# Variants of a minibinder against a DUF1797 domain

The starting design is a 73-residue minibinder that lays two strands and two helices against a DUF1797 domain-containing protein from Bacillaceae. Its structures and binding outcomes are all predicted by computer rather than measured.

Target sequence: MSENNELYTILETLETYSECDITHSFSEHDTDLLKVSYSHEAKVFVITQHNSVETYKDLPSALARLESLIDDLKSLAR

Starting design: SYQFNGFFTVRVTITFRKSQIPKIRRIIRDLRRRIQAEPDPNSITAQVYRAQLRAYKRTLRALLGLPPQDDDD

Modelled complex:
Amino acid sequence: MSENNELYTILETLETYSECDITHSFSEHDTDLLKVSYSHEAKVFVITQHNSVETYKDLPSALARLESLIDDLKSLAR
Amino acid sequence: SYQFNGFFTVRVTITFRKSQIPKIRRIIRDLRRRIQAEPDPNSITAQVYRAQLRAYKRTLRALLGLPPQDDDD
Repeated sequence: MSENNELYTILETLETYSECDITHSFSEHDTDLLKVSYSHEAKVFVITQHNSVETYKDLPSALARLESLIDDLKSLAR
Repeated sequence: SYQFNGFFTVRVTITFRKSQIPKIRRIIRDLRRRIQAEPDPNSITAQVYRAQLRAYKRTLRALLGLPPQDDDD
């Protein structure tokens, strides 16, 4: 729930403030693992991993994916 | 930046252009309003807004040619 609220807030403000080029980077000790942004021109959320770029048309789908990615990354962290 | 779940550092990066100064000022005002409206000032939502606010303020200072400041601005 609280984790959901944080990710939701990030996505909502990315969309609301999309007139500026904003990126949220999730990193572990200086290593960027995941980046989230919103493309104003394409009207999509952009989720970038090292060699993979994904787009999502709406906040619920972007949220679901981001939650899954964060869980996967947590399972790899020691 | 701020800690997410104790596992990640979250950084907010803004690609800036001088034409965006009026937009950045509007966003700063809106973020201050959102923070003031939060019923719990220690909520995760308020923390995210404050981290974003710090990033926008830092960007604005850089665009205006002003020196960087500590988190008190």

The binder's second strand pairs through its backbone with target D21, T23, S25 and S27. Binder F4 and F8 cover a hydrophobic patch formed by target L7, F26, L33, I70 and L73. The first binder helix lies over target Y17, and the second follows target E6, T9 and T13. This design is the current lead until a variant outranks it.

## 1. Position 14

I to V at position 14 leaves the ranking about the same and is not kept. Both side chains reach from the second strand to target I22, so the extra carbon of isoleucine seems dispensable.

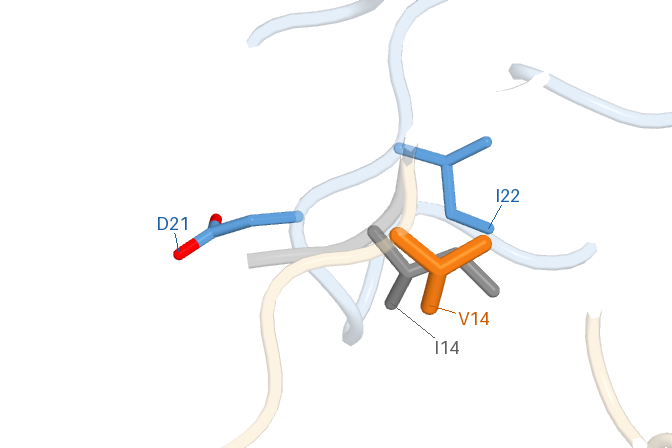
I to V at position 14, with the old side chain gray, the new one orange, and target D21 and I22 blue. Only one of the repeated predictions is pictured each time, with dashes for its possible hydrogen bonds; the text follows the consensus of the predictions, so the two can differ.

## 2. Positions 27 and 30

I to Y at position 27, with D to V at position 30, gives a large predicted loss, and both are dropped. In the lead's first helix, I27 rests against target Y17 and C20, while D30 hydrogen-bonds to that tyrosine. Crowding or loss of the polar contact could be responsible, but the variant cannot be placed reliably on the target.

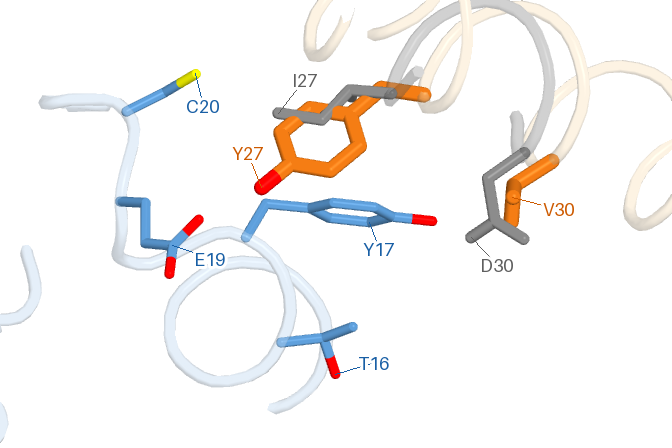
I to Y at position 27 and D to V at position 30, near target T16, Y17, E19 and C20.

## 3. Position 44

I to P at position 44 ranks better and becomes the current lead. This second-helix residue keeps its contact with target E6 and now meets target S2 as well. Proline's compact ring may fit the start of the target helix while stiffening the binder's backbone.

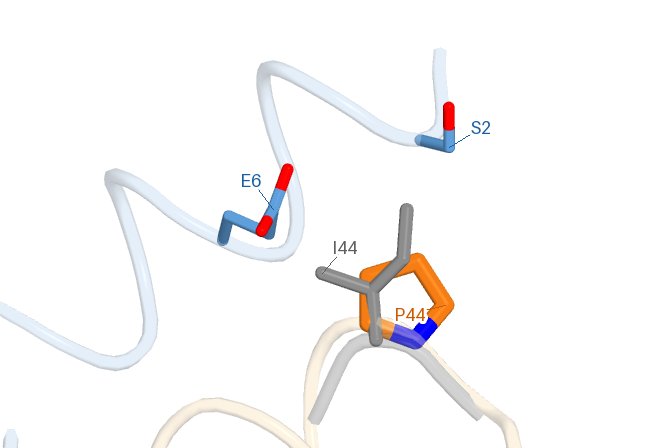
I to P at position 44, beside target S2 and E6.

## 4. Positions 12 and 44

Combining V to K at position 12 with P to D at position 44 ranks far worse, so the lead stands. Binder V12 had lain against target H24, and P44 against target S2 and E6; the variant has no dependable bound structure. Lysine might bury a charge and aspartate might repel E6, but their effects cannot be separated.

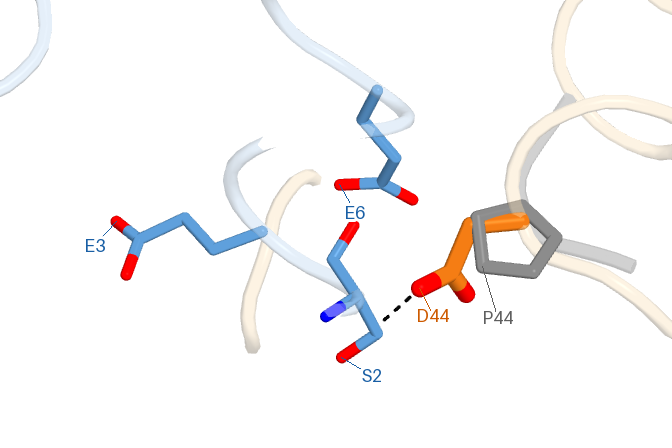
P to D at position 44, near target S2, E3 and E6.

## 5. Position 11

R to G at position 11 makes little predicted difference and is not adopted. Glycine gives up a salt bridge to target D32 but retains the backbone hydrogen bond to target S25. The strand pairing apparently suffices without that charge pair.

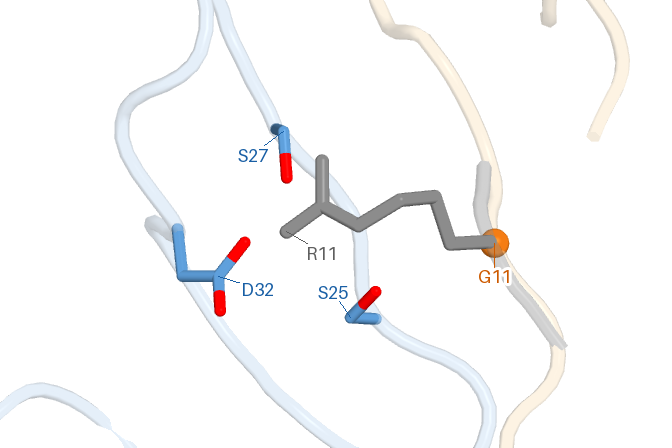
R to G at position 11, with target S25, S27 and D32.

## 6. Position 7

With F to V at position 7, the ranking holds steady and the lead is unchanged. The second-strand phenylalanine leans on target K74 and A77, whereas valine only grazes target S27, E28 and A77. The ring probably adds little, although a backbone hydrogen bond gained between binder T9 and target S27 may offset its removal.

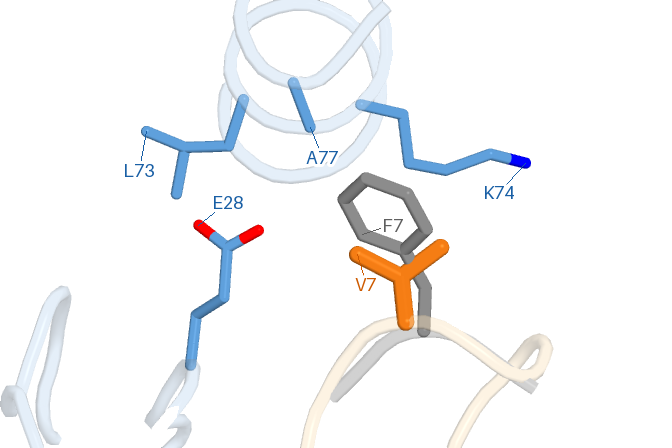
F to V at position 7, near target E28, L73, K74 and A77.

## 7. Position 52

Q to T at position 52 is expected to hurt, and glutamine stays. From the second helix, it hydrogen-bonds to target T13 and H24, bridging a helix and a strand. Threonine scarcely reaches either, which suggests that this site needs length as well as polarity.

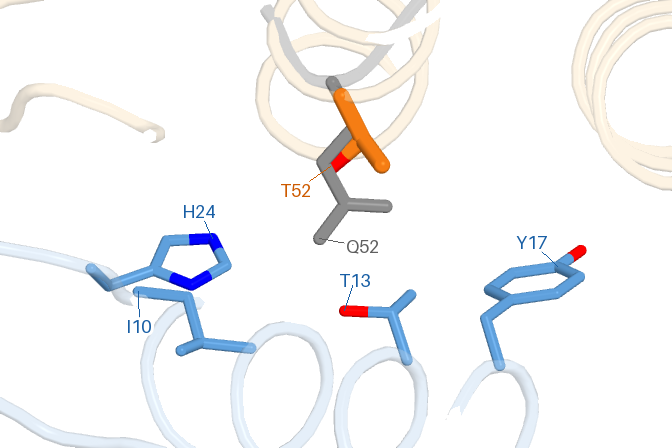
Q to T at position 52, among target I10, T13, Y17 and H24.

## 8. Position 9

T to R at position 9 is neutral in the ranking and is set aside. Backbone pairing with target S27 persists, joined by a further backbone hydrogen bond to that residue. Main-chain contact plausibly explains why such a different side chain is tolerated.

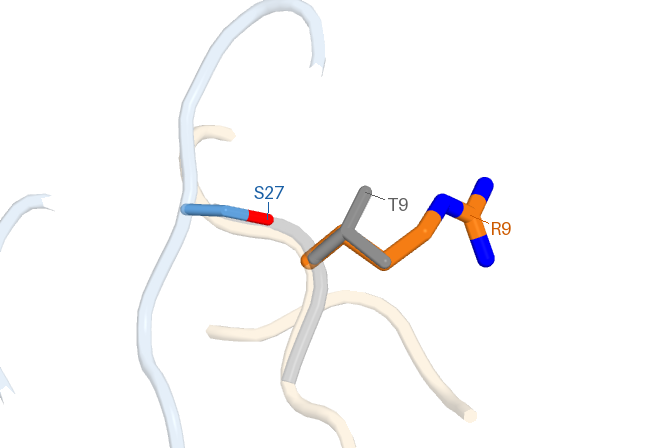
T to R at position 9, opposite target S27.

## 9. Positions 10 and 14

V to Q at position 10 and I to L at position 14 together rank about level with the lead, and neither is retained. Glutamine preserves the strand's contacts with target H24 and F26 and adds a hydrogen bond to H24, while leucine still meets target I22. The new bond may merely repay the cost of removing an amide from water.

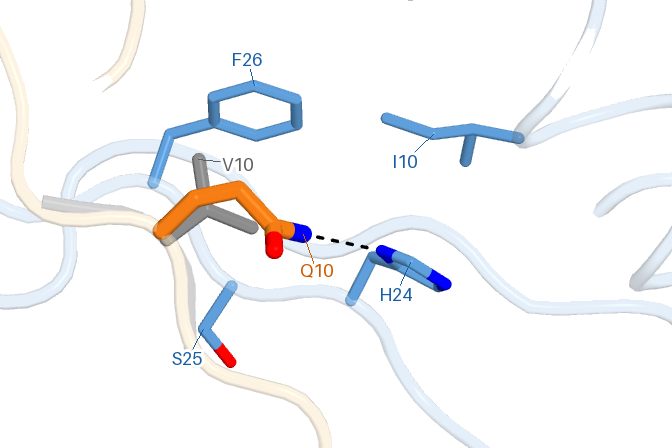
V to Q at position 10, with target I10, H24, S25 and F26.

## 10. Positions 45 and 56

T to P at position 45, with Y to F at position 56, brings a predicted gain, and both enter the current lead. In the second helix, proline trades a hydrogen bond to target T9 for packing against target N5 and T9. Phenylalanine, lacking tyrosine's hydroxyl, touches target C20 as well as I22. Better nonpolar fit is a reasonable explanation, though contacts also shift elsewhere and neither swap can be credited alone.

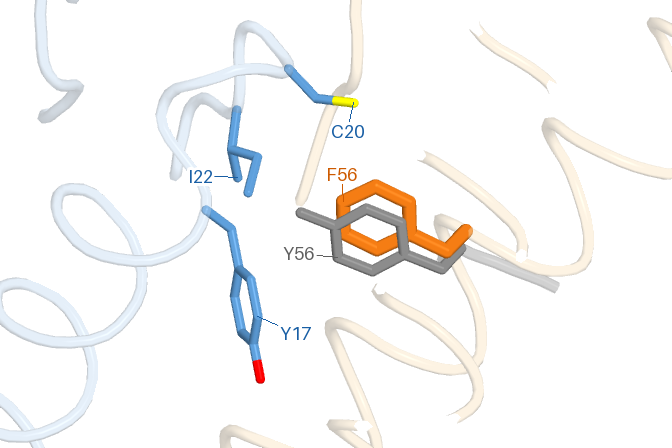
Y to F at position 56, near target Y17, C20 and I22.

## 11. Position 16

F to A at position 16 ranks far better and is carried forward. Neither side chain in this loop makes lasting contact with the target, although nearby binder I14 regains a contact with target I22 lost in the previous variant. Removing bulk may let the strand settle, but the contacts do not explain so large a gain.

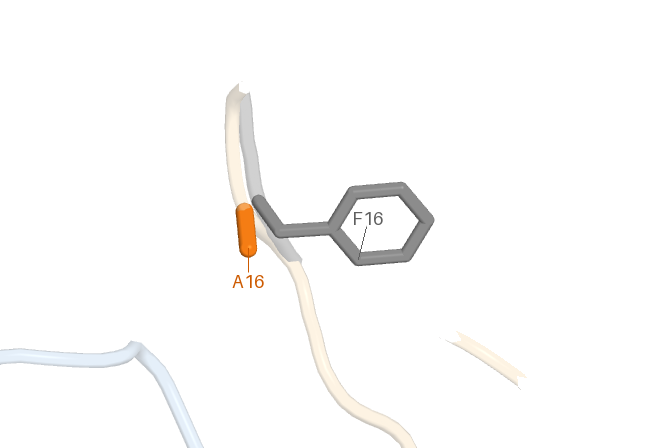
F to A at position 16, with no target residue close enough to be drawn.

## 12. Positions 9 and 15

T to S at position 9 plus T to N at position 15 yields no appreciable predicted change, leaving the lead in place. The new residues keep their backbone bonds to target S27 and D21, respectively. Threonine's branching generally favors strands, yet it appears unnecessary here.

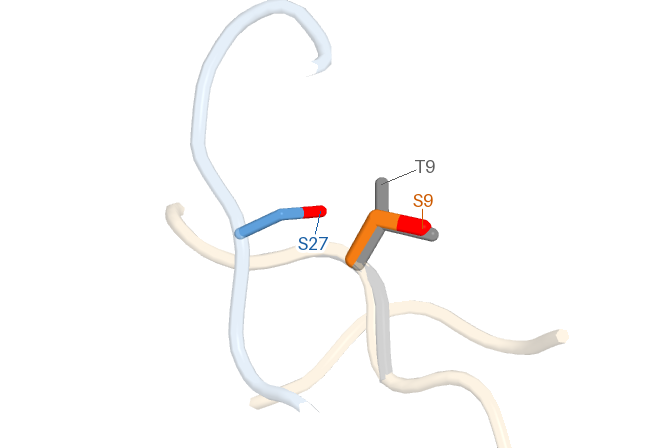
T to S at position 9, beside target S27.

## 13. Position 30

On its own, D to V at position 30 ranks worse and is discarded. Both residues contact target Y17, but with valine the neighboring binder L31 loses its hold on that ring. Aspartate has no hydrogen bond to Y17 in the current lead, so a likelier cause is that branched valine disturbs the first helix.

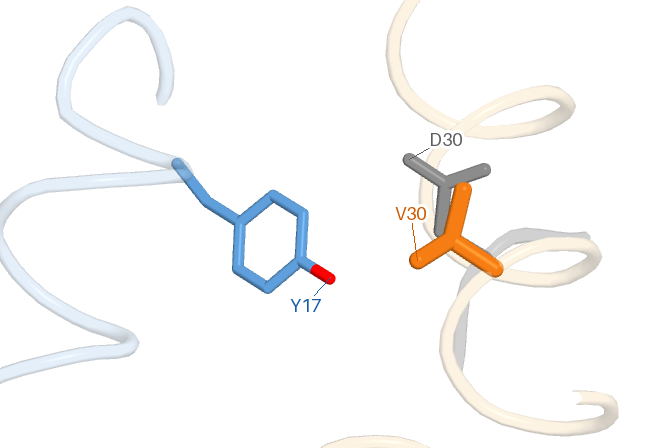
D to V at position 30, next to target Y17.

## 14. Positions 8 and 14

F to D at position 8, with I to R at position 14, is expected to hurt greatly, and neither is kept. Binder F8 nestles among target F26, L33, I70, L73 and K74; aspartate abandons these for hydrogen bonds to the backbone of target S27 and H29. Arginine leaves target I22 and only brushes D21. Lost hydrophobic contact at both ends of the strand is the probable cause, with each swap's share unknown.

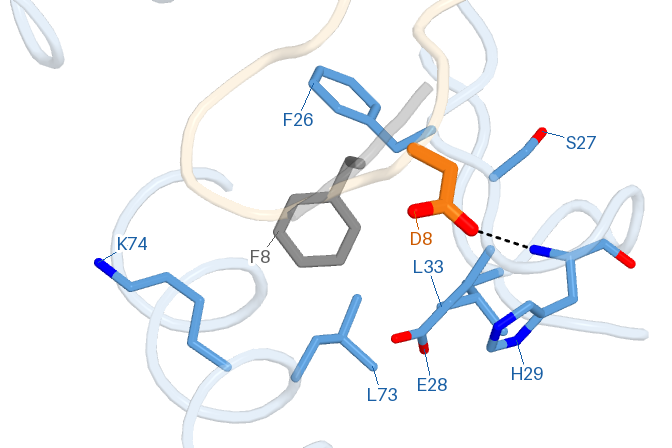
F to D at position 8, among target F26, S27, H29, L33, L73 and K74.

## 15. Position 24

I to Y at position 24 ranks much like the lead and does not replace it. Tyrosine turns a glancing contact between the first helix and target C20 into fuller packing, and salt bridges form elsewhere with target E19 and D21. However, binder I27 loses target C20 and binder I14 loses target I22, so the changes may cancel.

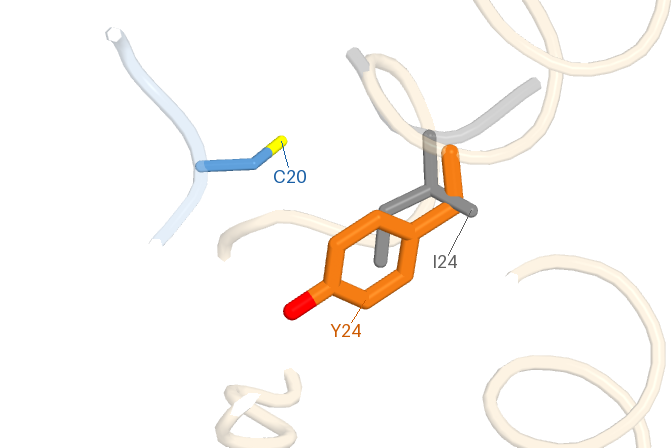
I to Y at position 24, beside target C20.

## 16. Position 15

For T to P at position 15, the prediction is essentially unchanged, and threonine remains. Proline, which has no amide hydrogen, loses the backbone bond to target D21 and rests against that residue instead. The end of the pairing may be forgiving, or added contacts with target D32, K74 and A77 may compensate.

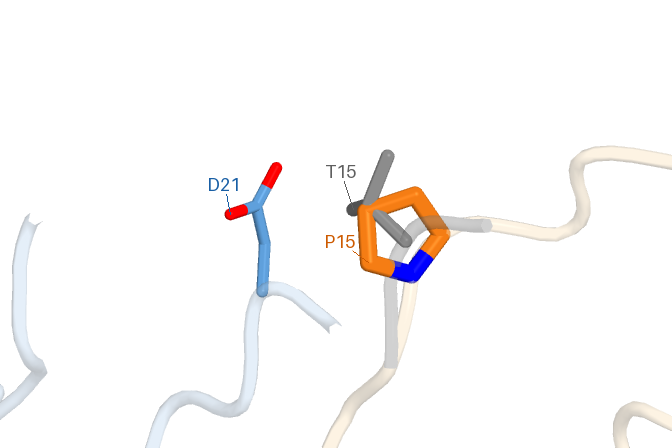
T to P at position 15, opposite target D21.

## 17. Positions 4 and 13

F to H at position 4, with T to W at position 13, gives neither a clear predicted gain nor a loss, and is not adopted. In the first strand, histidine hydrogen-bonds to target E6 but relinquishes target L7, F26 and I70. In the second, tryptophan keeps the backbone bond to target T23 and spreads over target T23, S25 and K35. Its added packing could mask a cost at position 4, or both swaps could be harmless.

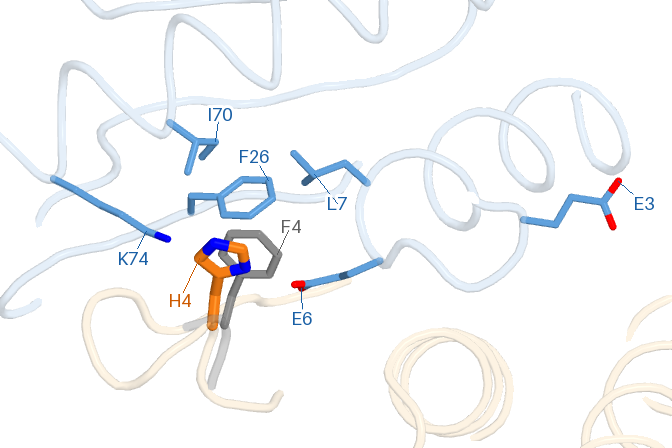
F to H at position 4, near target E6, L7, F26 and I70.

## The highest-ranked design and what the predictions favor

Variant 11 is the best overall, ranking far better than the start with a confidently predicted interface. It carries F to A at position 16, I to P at position 44, T to P at position 45 and Y to F at position 56.

Final design: SYQFNGFFTVRVTITARKSQIPKIRRIIRDLRRRIQAEPDPNSPPAQVYRAQLRAFKRTLRALLGLPPQDDDD

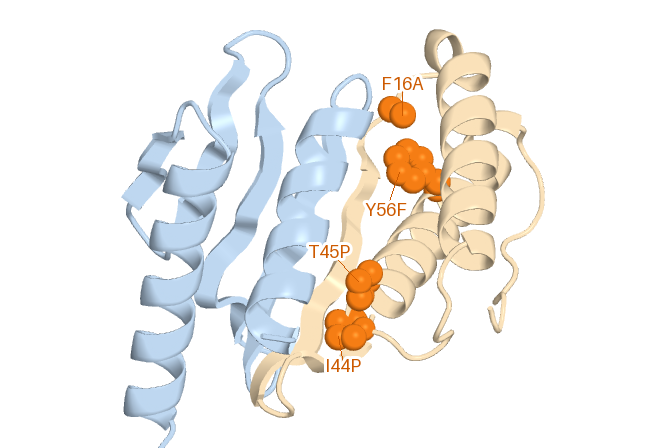
The final complex, with the target pale blue, the binder pale orange and side chains that differ from the start as orange spheres.

The predictions favor a binder strand paired with target D21 through S27. Binder positions 9, 11, 13 and 15 work mainly through the backbone and accept varied side chains. Packing comes from an aromatic residue at position 8, in the patch around target F26, and aliphatic residues at 12 and 14, against target H24 and I22. Binder F4 and V10 also pack, though each gives way to a polar residue in a paired variant without a net loss.

Beyond the strand, the favored binder has a small residue at 16, proline at 44, and the jointly tested P45 and F56. It keeps a long, polar Q52 between target T13 and H24, and surrounds target Y17 with I27, D30, L31 and R34.

The predictions argue against threonine at 52 and valine at 30. On the weaker evidence of paired swaps, they also discourage a bulky ring at 27 and charged side chains at 8, 12, 14 and 44.